How do you get a small, soluble protein to cover a long, greasy surface? This site on aq_268, a putative HTH-type transcriptional regulator from Aquifex aeolicus, spreads leucines, isoleucines and aromatic rings over helices and loops, with polar and charged groups among them. A binder has to shield the oily parts from water without burying a charge that has no partner.

The target sequence: MIFSDTVRYALIALAYLALNRDRLVKVEEIAKVHKIPRPFLAKVMHELSKRGVVYSVKGPRGGFSLAKEPDKITIWDIIELFGDAYKYEMCLLMPHKCSEFADNPCIVHHKWEELKSQIQDFFKGTTIKDLINIEEKHLFPVSR

The starting design, a 74-residue minibinder: SEEDKLVKELKKLVKELEKKDIKSFFDKIEAVELLIEIAQKFWKLAKIIDKNSKNKDEFIEVFNFIIEALDKLQ

Folding the sequences together gives this model.
Amino acid sequence: MIFSDTVRYALIALAYLALNRDRLVKVEEIAKVHKIPRPFLAKVMHELSKRGVVYSVKGPRGGFSLAKEPDKITIWDIIELFGDAYKYEMCLLMPHKCSEFADNPCIVHHKWEELKSQIQDFFKGTTIKDLINIEEKHLFPVSR
Amino acid sequence: SEEDKLVKELKKLVKELEKKDIKSFFDKIEAVELLIEIAQKFWKLAKIIDKNSKNKDEFIEVFNFIIEALDKLQ
């Protein structure tokens, strides 16, 4: 719900690039260091390149680098980029958007909306630069 | 049975969320991920549990827990 594995790996990769701004970084390096499936990370990096978040250079000396300053890329930007923003329209207790119910929403609707708003605001205010100052395991807990 | 499996998984996740010590906003986010997982499994249980189930009390307890957790995580 909070964000997909795609967004999680994108954020990890972008933070890694932010720490290594002096050189191009290969997908293989990031995947090895962070134990990410290489084919999956390659797809993530391709999309980031397509969207202008990273530069991609082909060839044996190629790799990736940031195309934007780390303090100009928010967590929310990446959530939107990978199409996960719709998850913040969803009801907690049912697999539907809350707007799909013309009657009263689920009993927990207002409590859930308030909590979602707090989380959205945090992600809109948190940048890749902020992330490089935080230990990876504390930022991105393992999947359940 | 699938019902009993879901109840067992829910009890484990509820205990895990109850143990969560929230010191930072990232701890809150982790707690919210646990709550979402609980709610998703609760929905699955709600679709299969019948009125006479031996697990009805535990089902009601999980629902009340979700409401209480939402209040505490504000």

All structures and binding effects here are computed, not measured. The binder meets the target mainly through its second and third helices. Each mutant is made from and compared with the current lead, initially the starting design.

Would you keep a mutant with F26→W, L34→I and I36→M? All sit on the second helix, where F26 touches target F122 and I134, L34 meets target R144, and I36 rests on target W112. Keep it; predicted binding improves, making this the current lead. W26 additionally reaches target F3, I75, F123, L131, H138 and L139, M36 adds target M1 and I2, and I34 loses contact. The larger ring probably fills a hydrophobic pocket better, though the replacements share the credit.

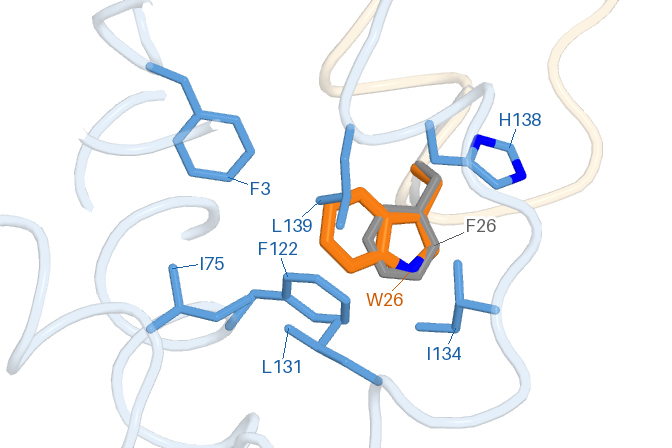
F26→W among target F3, I75, F122, L131, I134, H138 and L139, with the old side chain gray, the new one orange and target residues blue. Here and below, any dashes link polar atoms that lie close in one sampled model; the text follows the consensus of the predictions, so the two can differ.

Is complex formation favored by V14→K, F25→Q and E37→Q? V14, on the first helix, has no lasting target contact, F25 lies against target Q118, I119 and F122, and E37 grazes target R144. Predicted formation is about the same, so the lead stands. Q25 retains only target F122, while Q37 hydrogen-bonds to target S143 and the V142 backbone, perhaps offsetting the lost packing.

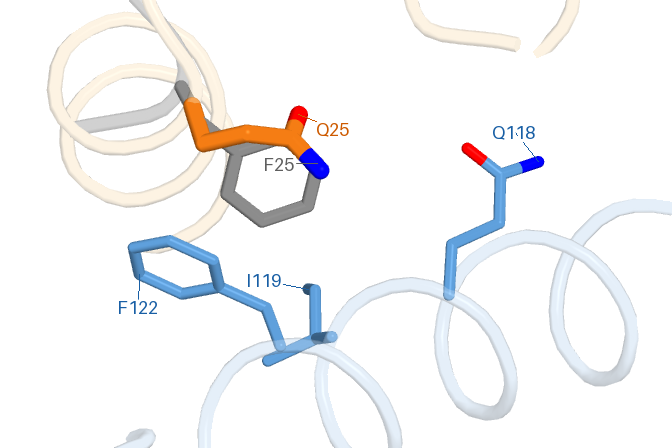
F25→Q beside target Q118, I119 and F122.

Would binding suffer with W26→F, M36→K, A39→T and A69→V? W26 occupies its pocket, M36 touches target M1, I2 and W112, A39 meets target L92, and A69 has no steady partner. Yes, predicted binding suffers badly, and no reliable pose emerges. Shrinking the ring while putting a charge on an oily patch may be responsible.

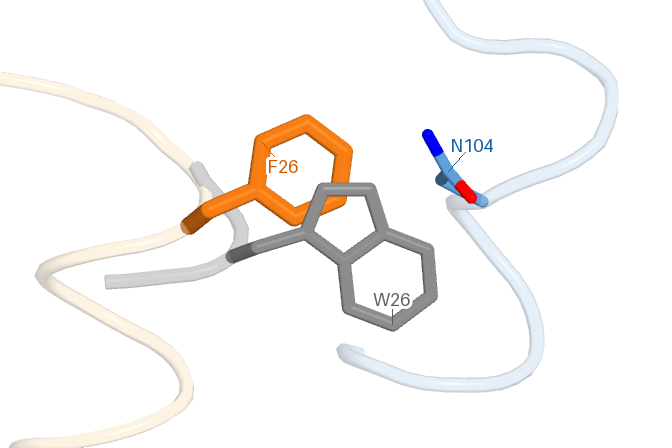
W26→F near target N104, with the old binder overlaid on the new pose.

Would you keep or drop F25→Q with I29→V? Both old residues touch target I119 and F122, with F25 also on target Q118 and I29 on target F123. Either way; modeled binding hardly shifts, and the lead stays. Q25 again holds only target F122, but V29 retains isoleucine's partners and adds target I2, suggesting that a smaller branched side chain suffices.

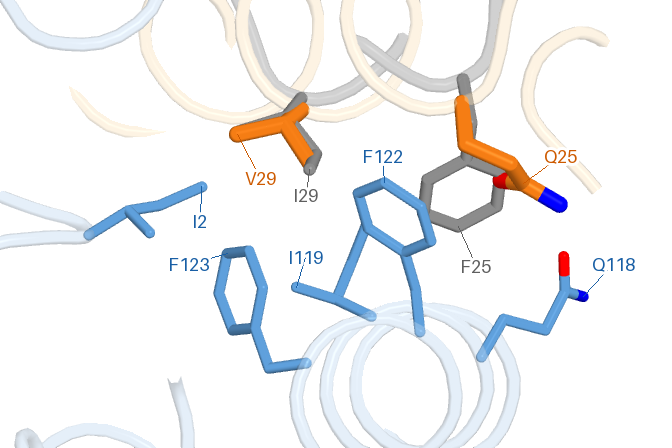
I29→V and F25→Q with target I2, Q118, I119, F122 and F123.

Do K28→E, E33→H, W43→I and L70→E favor or disfavor the complex? K28 hydrogen-bonds to target Q118, and E33 touches target I2 and pairs with target R8. W43 covers target M94 and P95, while L70, on the third helix, nestles among target L92, V108, K111 and W112. The complex is strongly disfavored in the prediction, with no trustworthy arrangement. Burying glutamate at binder position 70 is one plausible cost among several.

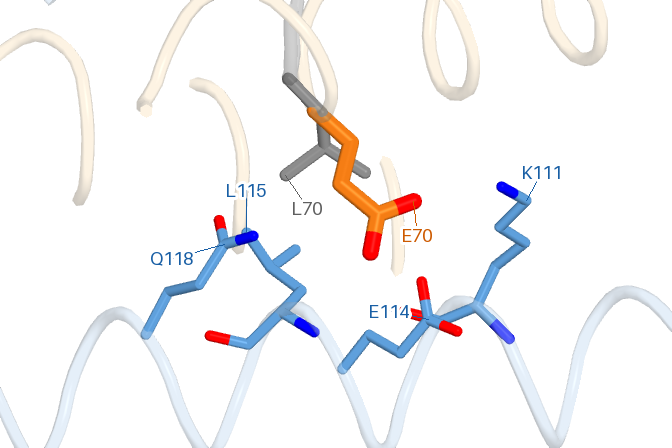
L70→E near target K111, E114, L115 and Q118, with the old binder overlaid on the new pose.

If F25→E, W26→K and W43→L were made, would binding suffer? F25 and W26 share target F122, and W43 lies on the target's M94–P95 loop. Yes, computed binding falls sharply, and the binder cannot be placed with confidence. Giving up three aromatic rings, two of them for charges, probably removes too much nonpolar surface.

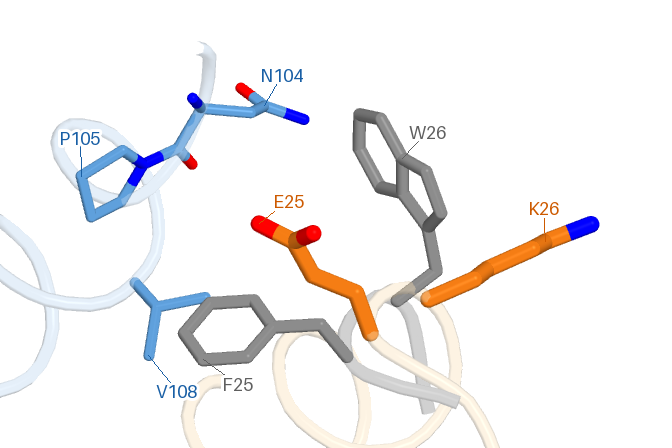
W26→K and F25→E with target N104, P105 and V108, the old binder overlaid on the new pose.

Is a mutant with F25→Q, F63→L and Q74→N worth keeping? F25 covers target Q118, I119 and F122, F63 touches target I107, and the terminal Q74 hydrogen-bonds to target Q118 and the K111 backbone. It makes little difference to predicted binding, so the lead is unchanged. N74 adds a hydrogen bond to the target's L115 backbone, while Q25 and L63 pack less extensively. Gains and losses may cancel.

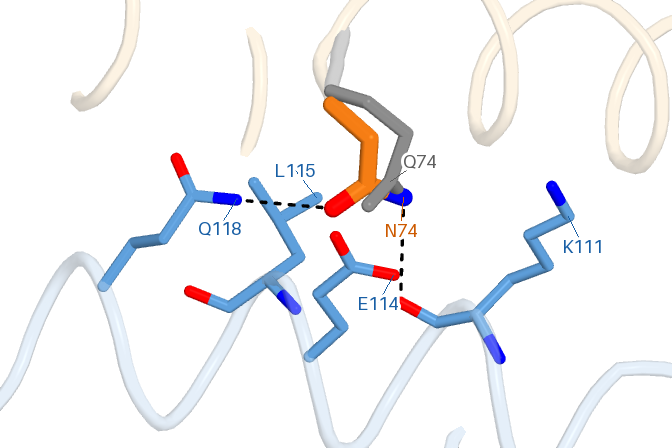
Q74→N beside target K111, E114, L115 and Q118.

Is the complex favored by W26→K, I34→E, W43→Q and I66→Q? The tryptophans hold their pocket and loop, I34 has no steady partner, and I66 touches target L93. It is predicted to be heavily disfavored, with no dependable pose. These polar side chains are probably poor substitutes against oily surfaces.

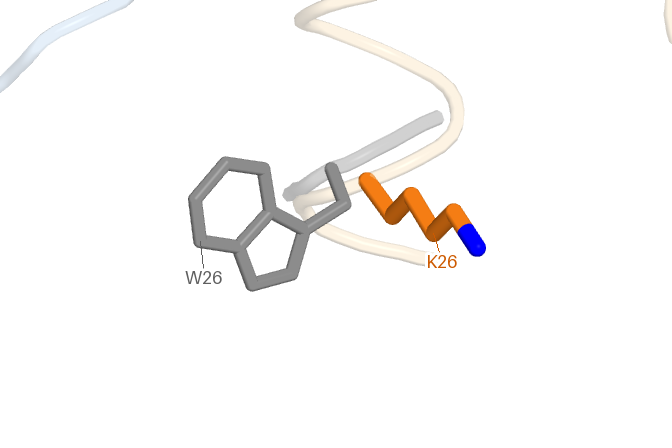
W26→K with the old binder overlaid on the new pose and no target residue close enough to draw.

Would F25→Q, I29→V, F42→Y and Q74→N hurt binding? F25 and I29 share target I119 and F122, F42 brushes target L93, and Q74 bonds to target K111 and Q118. No, predicted binding improves slightly, and this becomes the current lead. Y42 meets target F101, N74 adds packing and a backbone hydrogen bond at target L115, and binder K28 settles against target L115 and I119. The other replacements appeared in neutral mutants, so the tyrosine may matter, but so may the combination.

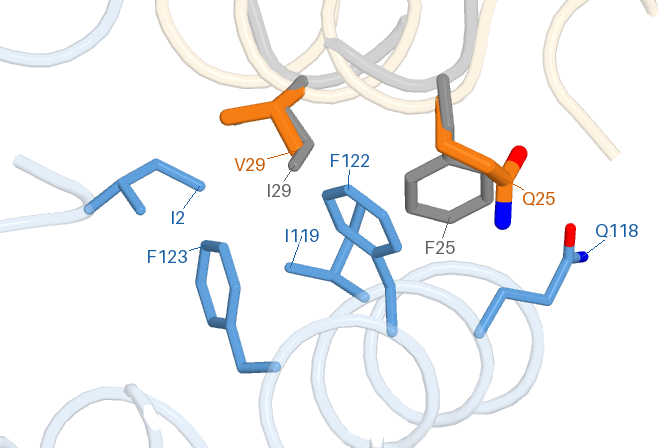
I29→V and F25→Q among target I2, Q118, I119, F122 and F123.

Would you keep E33→D, E37→Q and F63→L? In the current lead, E33 touches target M1 and I2, E37 has no stable contact, and F63 meets target L93, F101 and V108. Take it or leave it; expected binding is similar, and the lead remains. D33 hydrogen-bonds to the target's I2 backbone, Q37 reaches target M1 and R144, and L63 moves to target I107. Packing lost elsewhere may balance these gains.

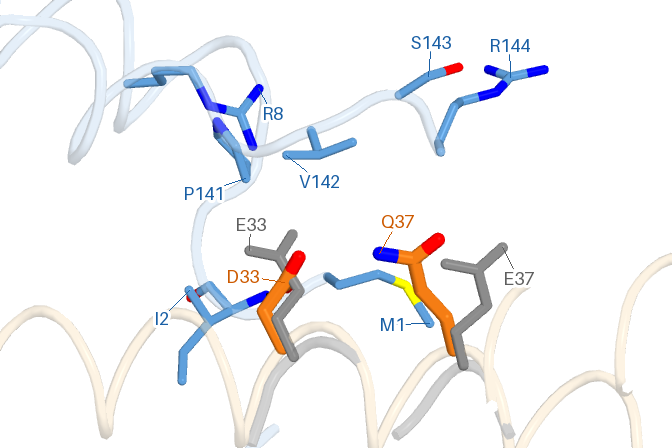
E33→D and E37→Q with target M1, I2, R8 and P141 through R144.

Do A39→W, W43→F, A46→M and L70→F favor complex formation? A39 touches target L92, W43 covers target M94 and P95, A46 has no lasting partner, and L70 meets target L92, K111 and W112. No, formation is strongly disfavored in the model, and the pose is uncertain. Extra bulk at binder positions 39 and 70 may crowd target L92.

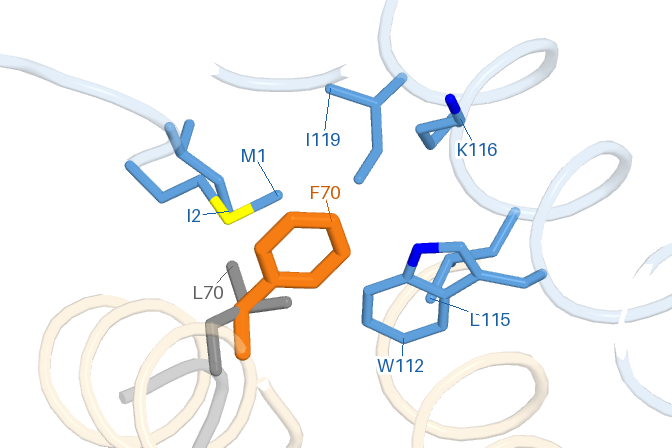
L70→F near target M1, I2, W112, L115, K116 and I119, with the old binder overlaid on the new pose.

Would binding suffer with Q25→A, W26→K, Y42→F and D71→E? Q25 touches target F122, W26 fills its pocket, Y42 meets target F101, and D71 forms a salt bridge with target K111. Yes, predicted binding suffers greatly. The binder docks differently, with A25 on target A15 and Y16, K26 on target I12 and H34, and F42 on target W112 and L115. Lysine probably cannot anchor it in the original pocket.

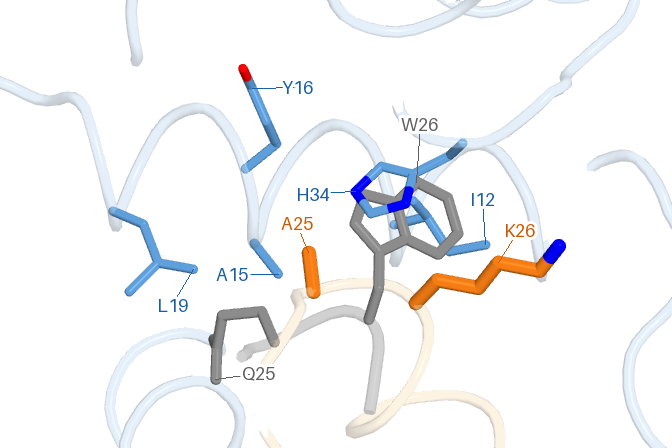
W26→K and Q25→A with target I12, A15, Y16, L19 and H34, the old binder overlaid on the new pose.

Keep or drop E16→K, Q25→S, W26→K and N74→Q? E16 has no steady contact here, Q25 and W26 share target F122, and N74 bonds to target K111, L115 and Q118. Drop it; computed binding is far worse, with no convincing pose. Every mutant carrying W26→K fares this badly, which implicates the lysine without isolating it.

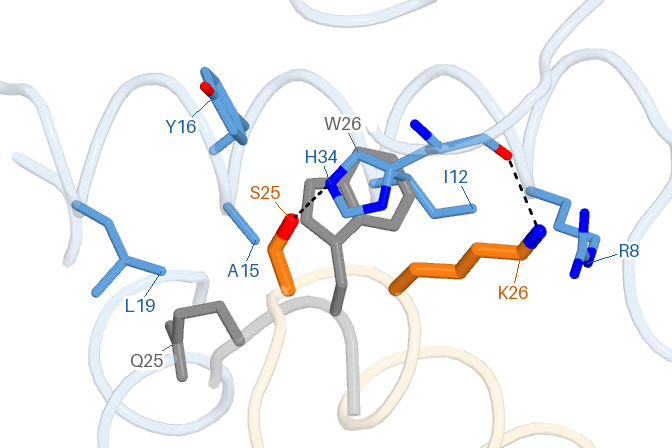
W26→K and Q25→S with target R8, I12, A15, Y16, L19 and H34, the old binder overlaid on the new pose.

Is the complex favored or disfavored by Q25→S, A39→Q, W43→F and N74→Q? Q25 touches target F122, A39 and W43 line the target loop at L92, M94 and P95, and N74 bonds to target K111, L115 and Q118. Strongly disfavored, the prediction says. The pose shifts, F43 moves to target L92, L93 and C98, and Q74 lacks the bond to target L115. A longer residue 39 and a smaller ring at 43 may unseat the binder's helix.

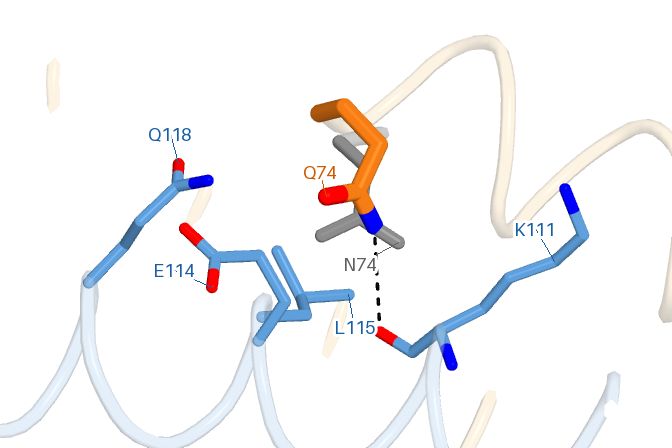
N74→Q beside target K111, E114, L115 and Q118.

If A39→G and E61→K were made, would binding suffer? A39 rests on target L92, while E61 makes no regular target contact. No, it is predicted to hold steady, and the lead is retained. G39 only skims target L92 and L93, so alanine's methyl group seems dispensable.

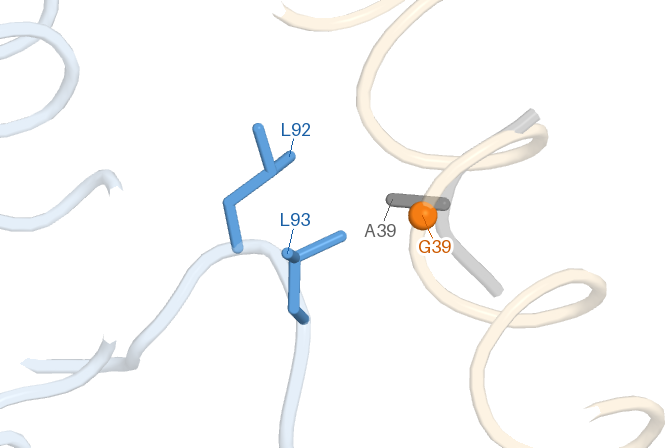
A39→G beside target L92 and L93.

Would you keep A39→G paired with F63→L? A39 touches target L92, and F63 sits against target L93, F101 and V108. Keep it; modeled binding improves slightly, making this the current lead. Both new residues make only glancing contact, but binder W43 and I66 gain packing on target L93. Smaller side chains may let these neighbors settle closer, though each replacement also appeared in a neutral mutant.

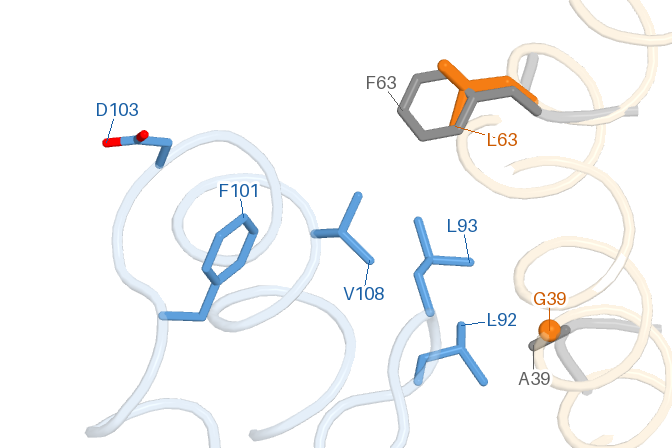
F63→L and A39→G with target L92, L93, F101, D103 and V108.

Do V32→W, E33→L and N74→D favor the complex? V32 fits among target I2, W112, L115 and I119, E33 touches target I2, and N74 bonds to target Q118 and the K111 and L115 backbone. No, predicted formation is greatly disfavored. W32 loses target I2 and W112, perhaps because it is too bulky, while L33 stays on target I2. D74 loses the bonds to the target backbone, probably because aspartate's side chain cannot donate hydrogen bonds.

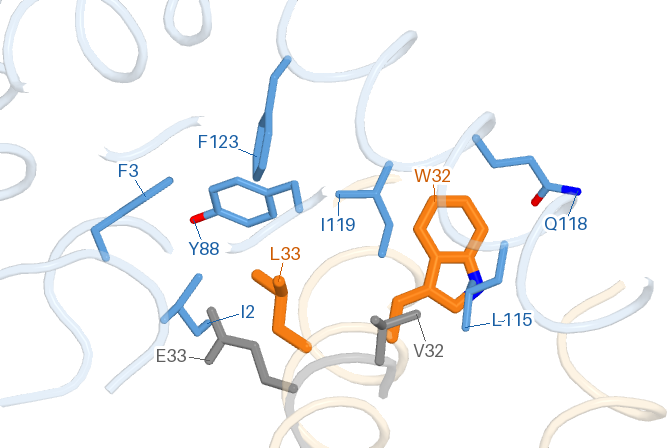
V32→W and E33→L among target I2, F3, Y88, L115, Q118, I119 and F123.

Would W26→Y, M36→F, W43→L and N74→L weaken binding? W26 fills its pocket, M36 touches target M1, I2 and W112, W43 spans target L93 to P95, and N74 bonds to target K111, L115 and Q118. Yes, expected binding drops steeply. Y26 retains only target F122 and I134, F36 trades target I2 for M90, L43 loses target P95, and L74 packs without hydrogen bonding. Several losses probably add up.

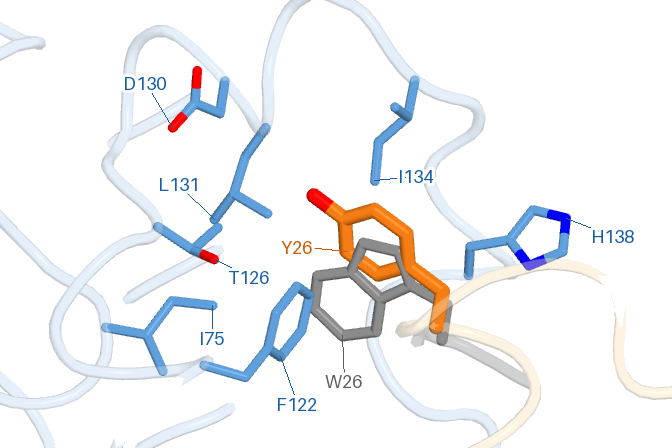
W26→Y among target I75, F122, T126, D130, L131, I134 and H138.

Would you keep or drop Q25→F with W26→F? Q25 touches target F122, and W26 contacts target I75, F122, F123, L131, I134 and H138. Drop it; predicted binding suffers. F25 regains target Q118 and I119, but F26 loses target F123, and binder K28 leaves target L115 and I119. Since exchanging phenylalanine for glutamine at binder position 25 seemed to matter little earlier, the smaller ring at 26 is the likelier cause.

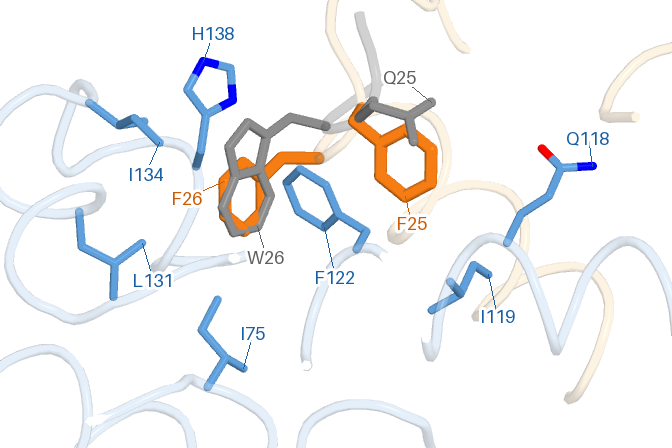
W26→F and Q25→F with target I75, Q118, I119, F122, L131, I134 and H138.

The best design overall carries F25→Q, F26→W, I29→V, L34→I, I36→M, A39→G, F42→Y, F63→L and Q74→N. Its interface is modeled with confidence, and it is predicted to bind far better than the start.

Its sequence: SEEDKLVKELKKLVKELEKKDIKSQWDKVEAVEILMEIGQKYWKLAKIIDKNSKNKDEFIEVLNFIIEALDKLN

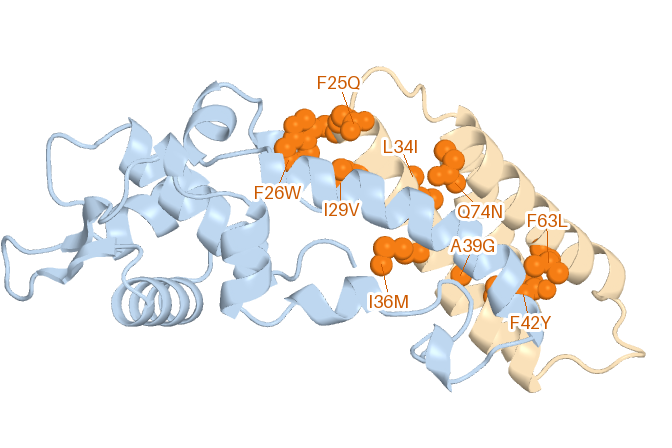
The whole final complex, with the target pale blue, the binder pale orange and side chains that differ from the start as orange spheres.

So what does this target want? The predictions favor a tryptophan at binder position 26, in the pocket around target F122, L131 and I134, and another at 43, over the target's L93–P95 loop. Every mutant that gives up either does worse, although always alongside other replacements. Between them, the favored design uses moderately sized hydrophobic residues, binder V29, V32, M36 and L70, against the surface around target I2, W112, L115 and I119.

The predictions also favor alanine or glycine at binder position 39 and an amide at 74, where asparagine can hydrogen-bond to the target backbone. Binder K28 and D71 supply polar partners for target Q118 and K111, while binder positions 25, 37 and 63 tolerate some variety. The combinations to avoid put charges at binder positions 26, 36 or 70, add bulk at 32 or 39, or shrink either tryptophan.